# Minibinder variants against a Longitalea DUF4142 protein

The binder covers a mostly helical surface of a DUF4142 domain-containing protein from Longitalea. This surface combines hydrophobic side chains, a short loop and a polar patch carrying both charges. All structures and effects reported here come from computation, not measurement.

Target sequence: MKKSFIGKLCVLVLVFFAACDKDDDKDNNLSKIDRNFITQASYANNAEIAAGAVAAAKGSDSAVRSYGAHMVTEHTTAQDELRNLASKWGIETPLTPDSMHIALVQRISTLQGLAFDTAYMKSQVMDHIVAIELFQQEATNGENRKLRAYANKYLPHVRMHKVRADSILARLQ

Starting binder, 68 residues: MSERSRERLRRLAERLEAIASEIDEMMDNADEEFKDDPEGGRSFRVDGRSAAILLRVAKEGLLQAAAR

Computed backbone of the complex, before any changes:
Amino acid sequence: MKKSFIGKLCVLVLVFFAACDKDDDKDNNLSKIDRNFITQASYANNAEIAAGAVAAAKGSDSAVRSYGAHMVTEHTTAQDELRNLASKWGIETPLTPDSMHIALVQRISTLQGLAFDTAYMKSQVMDHIVAIELFQQEATNGENRKLRAYANKYLPHVRMHKVRADSILARLQ
Amino acid sequence: MSERSRERLRRLAERLEAIASEIDEMMDNADEEFKDDPEGGRSFRVDGRSAAILLRVAKEGLLQAAAR
């Protein structure tokens, strides 16, 4: 009688442990790379929206104004999608740019004419180099399938934003 | 700068945050309101989201001023 009872208990414990471990790993696992991506991509999107809105309003060159407006549209869509994904995991995304990009927006808001256009377009080239690397890191090394899909979806957009920024900046110089 | 002036700047920053948060709430609800006009809904969100973010940039400027 004792051996039969002990044997049944051990089997039940093993089955329970295996089931719990499997479920926890699949559904809500966010790696360190995934969590960093949510934060840094949100900061980047918010920065592009804020700086792009300023450029759309006060850019001297029409291509700079058009580029700024495009950044607002594309990055608003991208951030709304990322925020929706993060909310399903109970994660609140940043509502502002990071501190360095807050300072950038404050600084370019005091500029005008060619000085504004050049400062904004230089920031766009550098920021999109960083964004390409950030999105590529998630696409390649992220664990969460939905975040990897998000990064892969927007990589072509981010690459094209850099190509256009390079072209505009070269013409201003 | 007086502490009274610092407190006024902080209260103004709180008001900017309240306005930005109300705008974001309206944008969160815009999809259902514009389900029959998705392009109009996208434009509405673009305008609202950019306004809310710029208000929060202004809020940070007020907080920086209050810290001086």

The binder's second helix makes most of the contacts, running from the target's V72, T73 and T76, past N46, I49 and A50, to the L95–P97 loop and I102, V105 and Q106. Binder R45 and R49 form salt bridges with target D80, and D28, on the first helix, pairs with target R83. Mutations always refer to the binder. Each variant is compared with the reference, the best design up to that point.

## The middle of the second helix

In M27R+V46I+V57I, the original M27 has no steady contact, V46 rests on target V72, T73 and T76, and V57 on target P97, I102 and V105. Should the binder carry these mutations, its predicted affinity will hold about steady. R27 gains a salt bridge to target D80 but lies near the like-charged R83, I46 loses V72, and I57 keeps valine's partners. Gains and losses may cancel, and the starting design remains the reference.

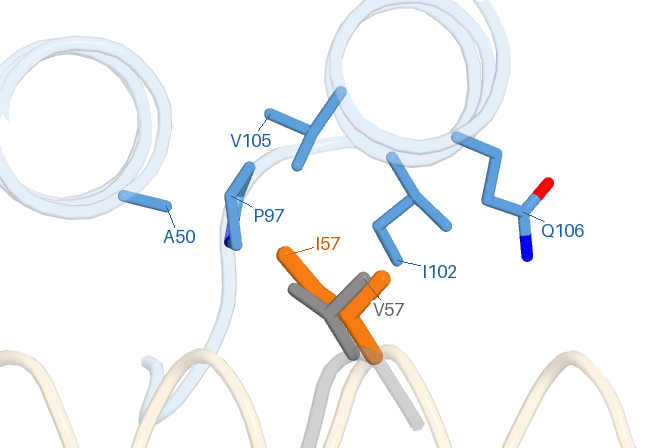
V57I beside target P97, I102 and V105, with the old side chain gray, the new one orange and target residues blue, as in the other close-ups. Throughout, dashed lines are the polar contacts of just the one model drawn; the text goes by what most predictions agree on, which may be fewer bonds.

S50A+V57I pairs the same mutation at 57 with replacement of a serine that only grazes target I49, A53 and V72. The result is a probable improvement in binding, and this variant becomes the reference. Both positions keep their partners. Alanine favors a helix and removes a hydroxyl from nonpolar surroundings, while isoleucine may fill its site better, but neither is tested alone.

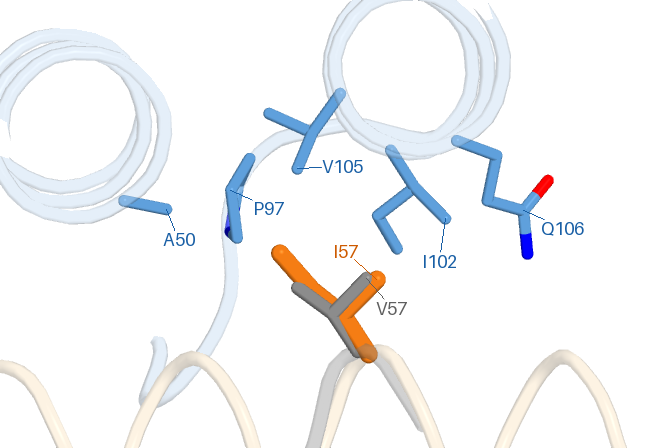
V57I among target A50, P97, I102, V105 and Q106.

I53L+L54A alters adjacent residues: I53 lies against target N46, I49 and P97, and L54 against target A50. With this pair, predicted affinity falls sharply. L53 no longer reaches P97 and A54 has no steady contact, which suggests a loss of packing at the center of the interface.

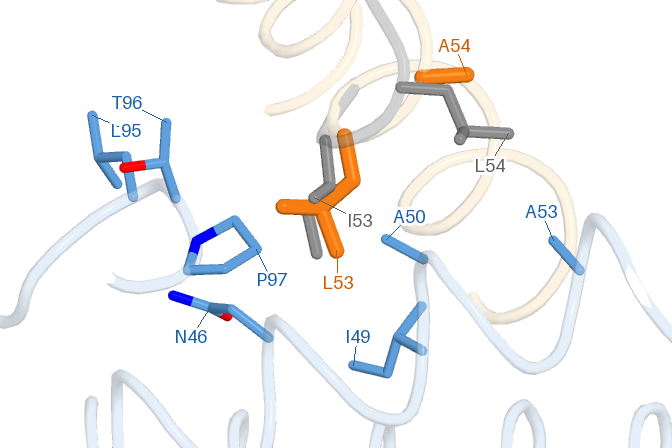
I53L+L54A near target N46, I49, A50 and P97.

## Both ends of the helical contact

V46P+R56A+E60D replaces the valine on target V72, T73 and T76, the arginine lying along target L95 and T96, and the glutamate against target I102. Swapping these in is expected to leave a much weaker binder. P46 loses T73, the shorter A56 and D60 only brush the target, and binder Q64 loses its hydrogen bond to target Q106. Proline may also distort the helix.

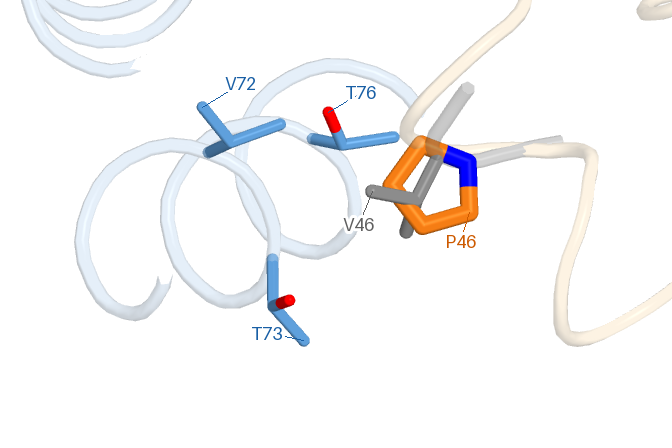
V46P facing target V72, T73 and T76.

V46M+E60A changes two of the same residues, again those on the V72–T76 patch and on I102 of the target. Binding drops in the model. M46 keeps T73 and T76 but loses V72, and A60 makes little contact. Flexible methionine may fit less snugly than valine, and alanine is probably too short to cover I102.

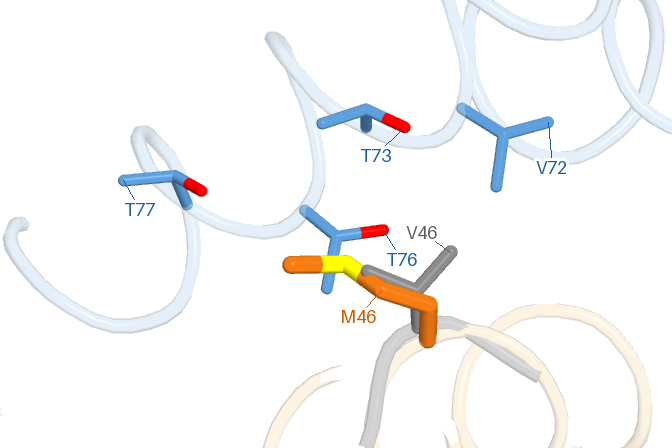
V46M beside target V72, T73, T76 and T77.

R49S+I57Q removes an arginine that rests on target T76 and pairs with D80, along with the isoleucine on target P97, I102 and V105. Should the binder carry both, its predicted affinity will fall steeply. The model finds no reliable binding position, so new contacts cannot be assigned. Serine cannot form the salt bridge, and glutamine's amide is a poor match for a hydrophobic site.

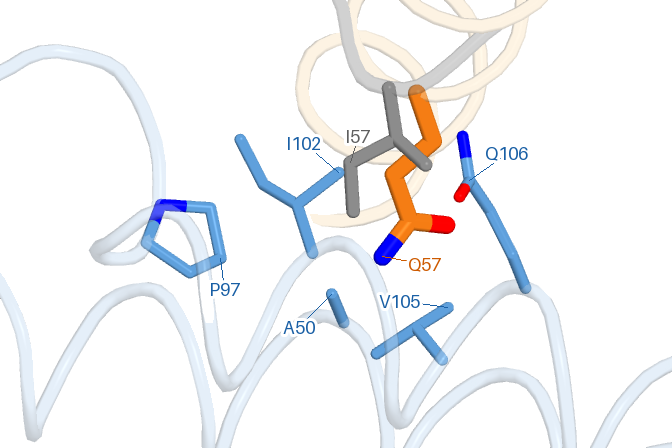
I57Q near target P97, I102 and V105, with the variant laid onto the earlier design's pose.

V46T+I57Y substitutes the branched residues on the target's V72–T76 patch and its P97, I102 and V105 cluster. The outcome is a probable large impairment of binding, again without a dependable placement. Threonine exchanges a methyl for a hydroxyl, and tyrosine may be too bulky where valine and isoleucine fit.

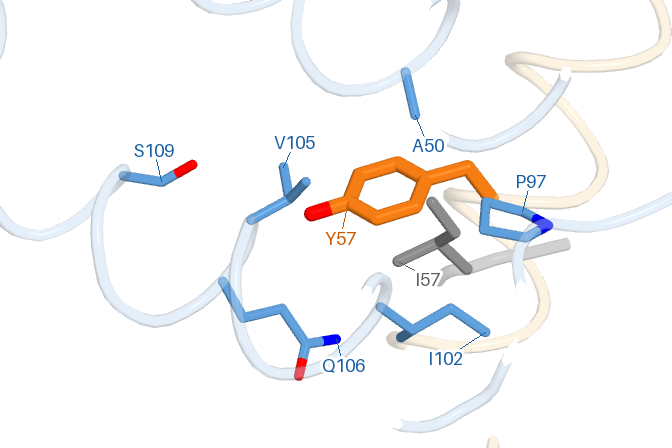
I57Y near target P97, I102, V105 and S109.

M27R+V46I+I53V+E60V changes the noncontacting M27 and the residues on target V72, T73 and T76 (V46), N46, I49 and P97 (I53), and I102 (E60). With these four, predicted affinity rises, and the variant becomes the reference. R27 pairs with target D80, I46 keeps all three partners, and V60 packs on I102. V53 gives up target I49, which binder R49 now touches. M27R and V46I were part of a neutral variant earlier, so a nonpolar residue against I102 is a plausible, unproven source of the gain.

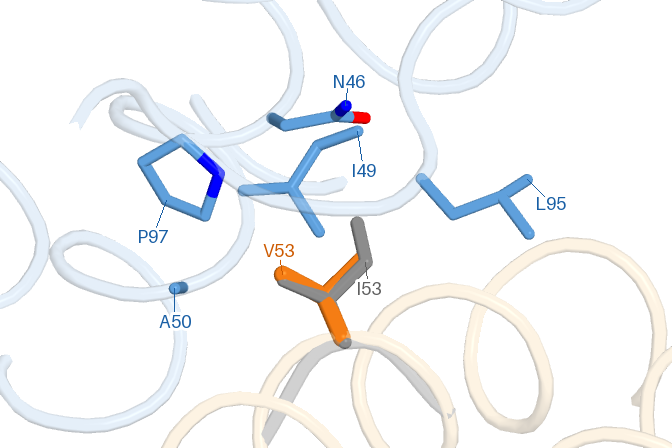
I53V beside target N46, I49 and P97.

## The charged patch and its neighbors

R27Q+D28N+R45W+V53P removes the salt bridges from R27 and D28 to target D80 and R83, an R45 that now just skims target T76, and the valine on target N46 and P97. Swapping these in is predicted to give a far weaker binder. No trustworthy complex emerges. Two lost charge pairs and a mid-helix proline are each plausible causes.

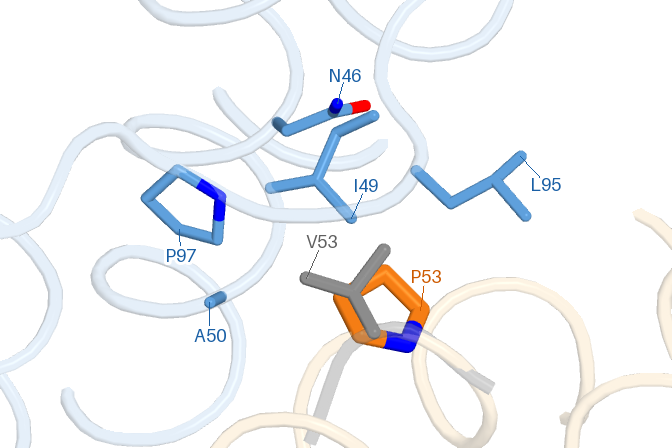
V53P near target N46, I49 and P97.

I46D+R49Q replaces the isoleucine on target V72, T73 and T76 and an arginine that, in this reference, hydrogen-bonds to target N46 and lies on I49 and T76. Modelled binding drops. D46 trades its packing for a hydrogen bond to T73, while Q49 keeps its packing but loses the bond to N46. The new polar contact apparently fails to compensate, and the added negative charge may be unfavorable near target D80.

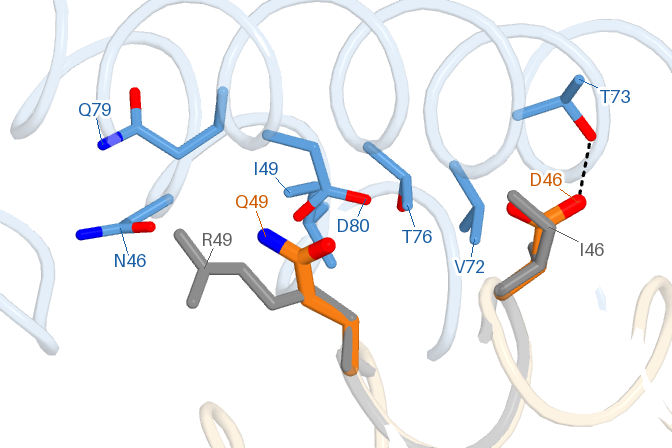
I46D+R49Q facing target N46, I49, T73, T76 and D80.

L16F+D28E+A50V+V60D involves L16, which has no steady contact, D28, paired with target R83, A50, lightly touching target I49, A53 and V72, and V60, on target I102. Should the binder carry this set, its predicted affinity will fall far. F16 stays off the target and E28 keeps the salt bridge. V50 presses on target A53 while binder I46 loses V72 and T73, hinting that extra bulk shifts the helix. D60 again makes scant contact with I102.

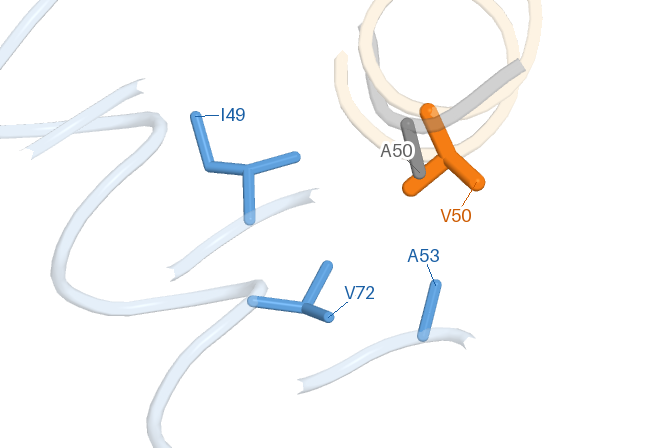
A50V among target I49, A53 and V72.

## The loop and surrounding contacts

R27G+R45Q+R56V+Q64M removes arginines contacting target D80 (R27), T76 (R45, weakly) and L95 and T96 (R56), plus the glutamine bonded to target Q106. The verdict is a probable major impairment of binding. The model cannot place this variant with confidence. The loss of several anchors together may be responsible, and glycine could also loosen the first helix.

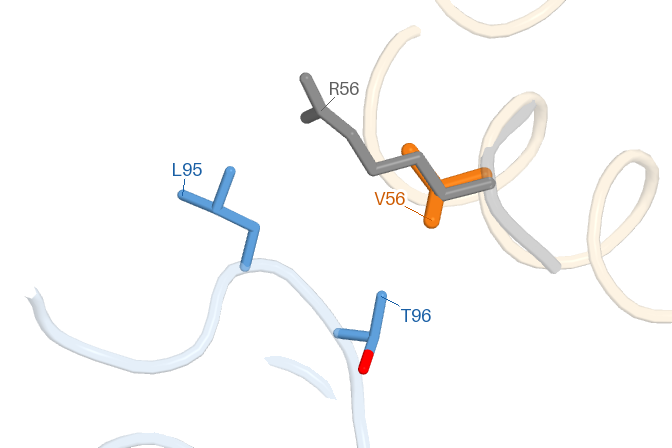
R56V beside target L95 and T96.

A30V+E33I+V53I changes two first-helix residues without steady contacts and the valine on target N46 and P97. With these mutations, predicted affinity rises, and the variant becomes the reference. The restored I53 regains target I49, suggesting that the extra carbon is useful here. V30 and I33 make no steady target contact, but an indirect contribution through the binder's fold cannot be excluded.

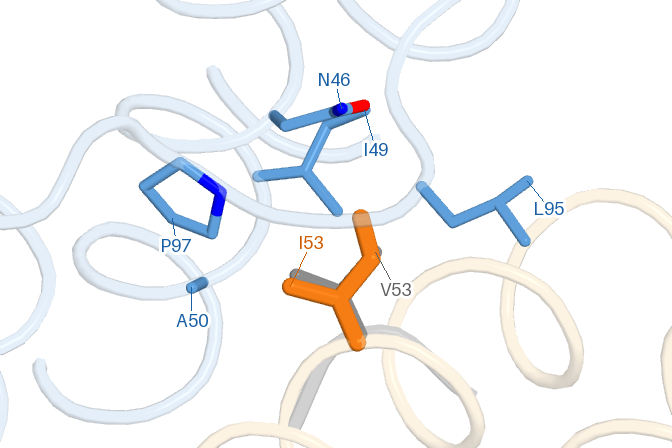
V53I against target N46, I49 and P97.

R45N+R56E replaces one arginine at the fringe of target T76 and D80 and another lying on target L95 and T96. Swapping in this pair is expected to leave a weaker binder. N45 remains marginal, and E56 keeps only T96. Binder R49 shifts to hydrogen-bond with the L95 backbone, abandoning target I49, Q79 and D80. Reduced loop coverage and this lost salt bridge may explain the decline.

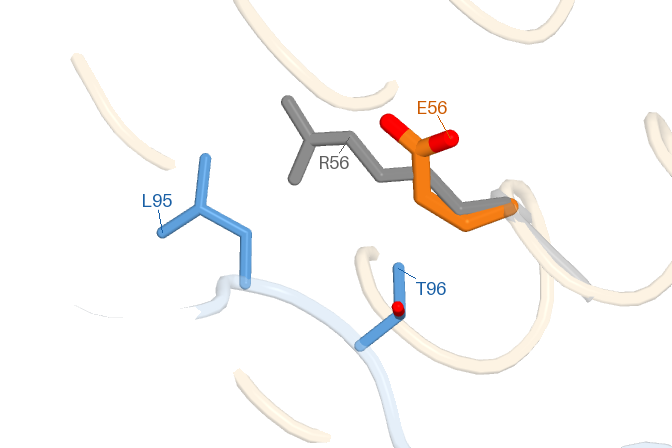
R56E beside target L95 and T96.

D28E+R45H lengthens the acid paired with target R83 and replaces the arginine that grazes target T76 and D80. Binding drops, according to the model. E28 retains the salt bridge and H45 gains a hydrogen bond to D80, so the contacts offer no clear explanation.

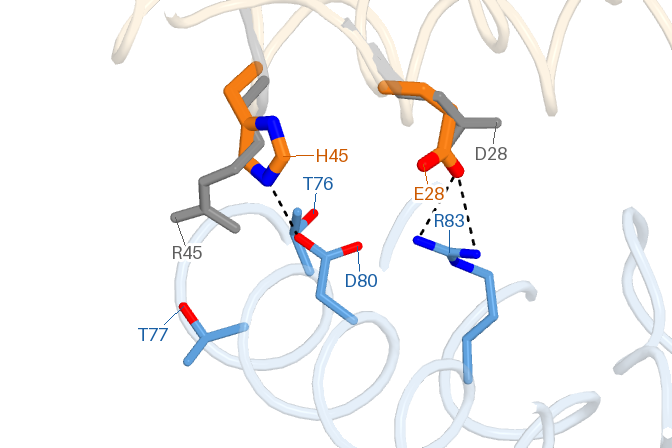
D28E+R45H near target T76, D80 and R83.

## What the target favors

The best design is the reference produced by A30V+E33I+V53I. Relative to the start it carries M27R+A30V+E33I+V46I+S50A+V57I+E60V, with a confidently modelled interface and much better predicted binding.

Best design: MSERSRERLRRLAERLEAIASEIDEMRDNVDEIFKDDPEGGRSFRIDGRAAAILLRIAKVGLLQAAAR

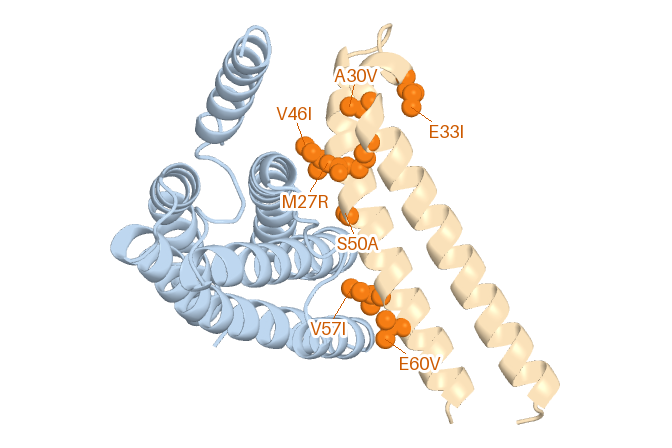
The whole final complex, with the target pale blue, the binder pale orange and side chains that differ from the start as orange spheres.

The predictions favor a stripe of aliphatic residues on the binder's second helix: isoleucine or valine at 46 against target V72, T73 and T76; isoleucine at 53 against target N46, I49 and P97; leucine at 54 on target A50; isoleucine at 57 against target P97, I102 and V105; and valine at 60 on target I102. A small alanine suits binder position 50.

Around this stripe, they favor binder R27 and R49 for target D80, D28 for target R83, the long R56 along target L95 and T96, and Q64 for target Q106. Every variant replacing R45 also fares worse, despite its marginal contacts.

The predictions argue against helical prolines, polar residues at 46 or 57, an aromatic at 57, extra bulk at 50, and alanine or aspartate at 60. Because every variant combines mutations, these preferences are inferred from sets of changes.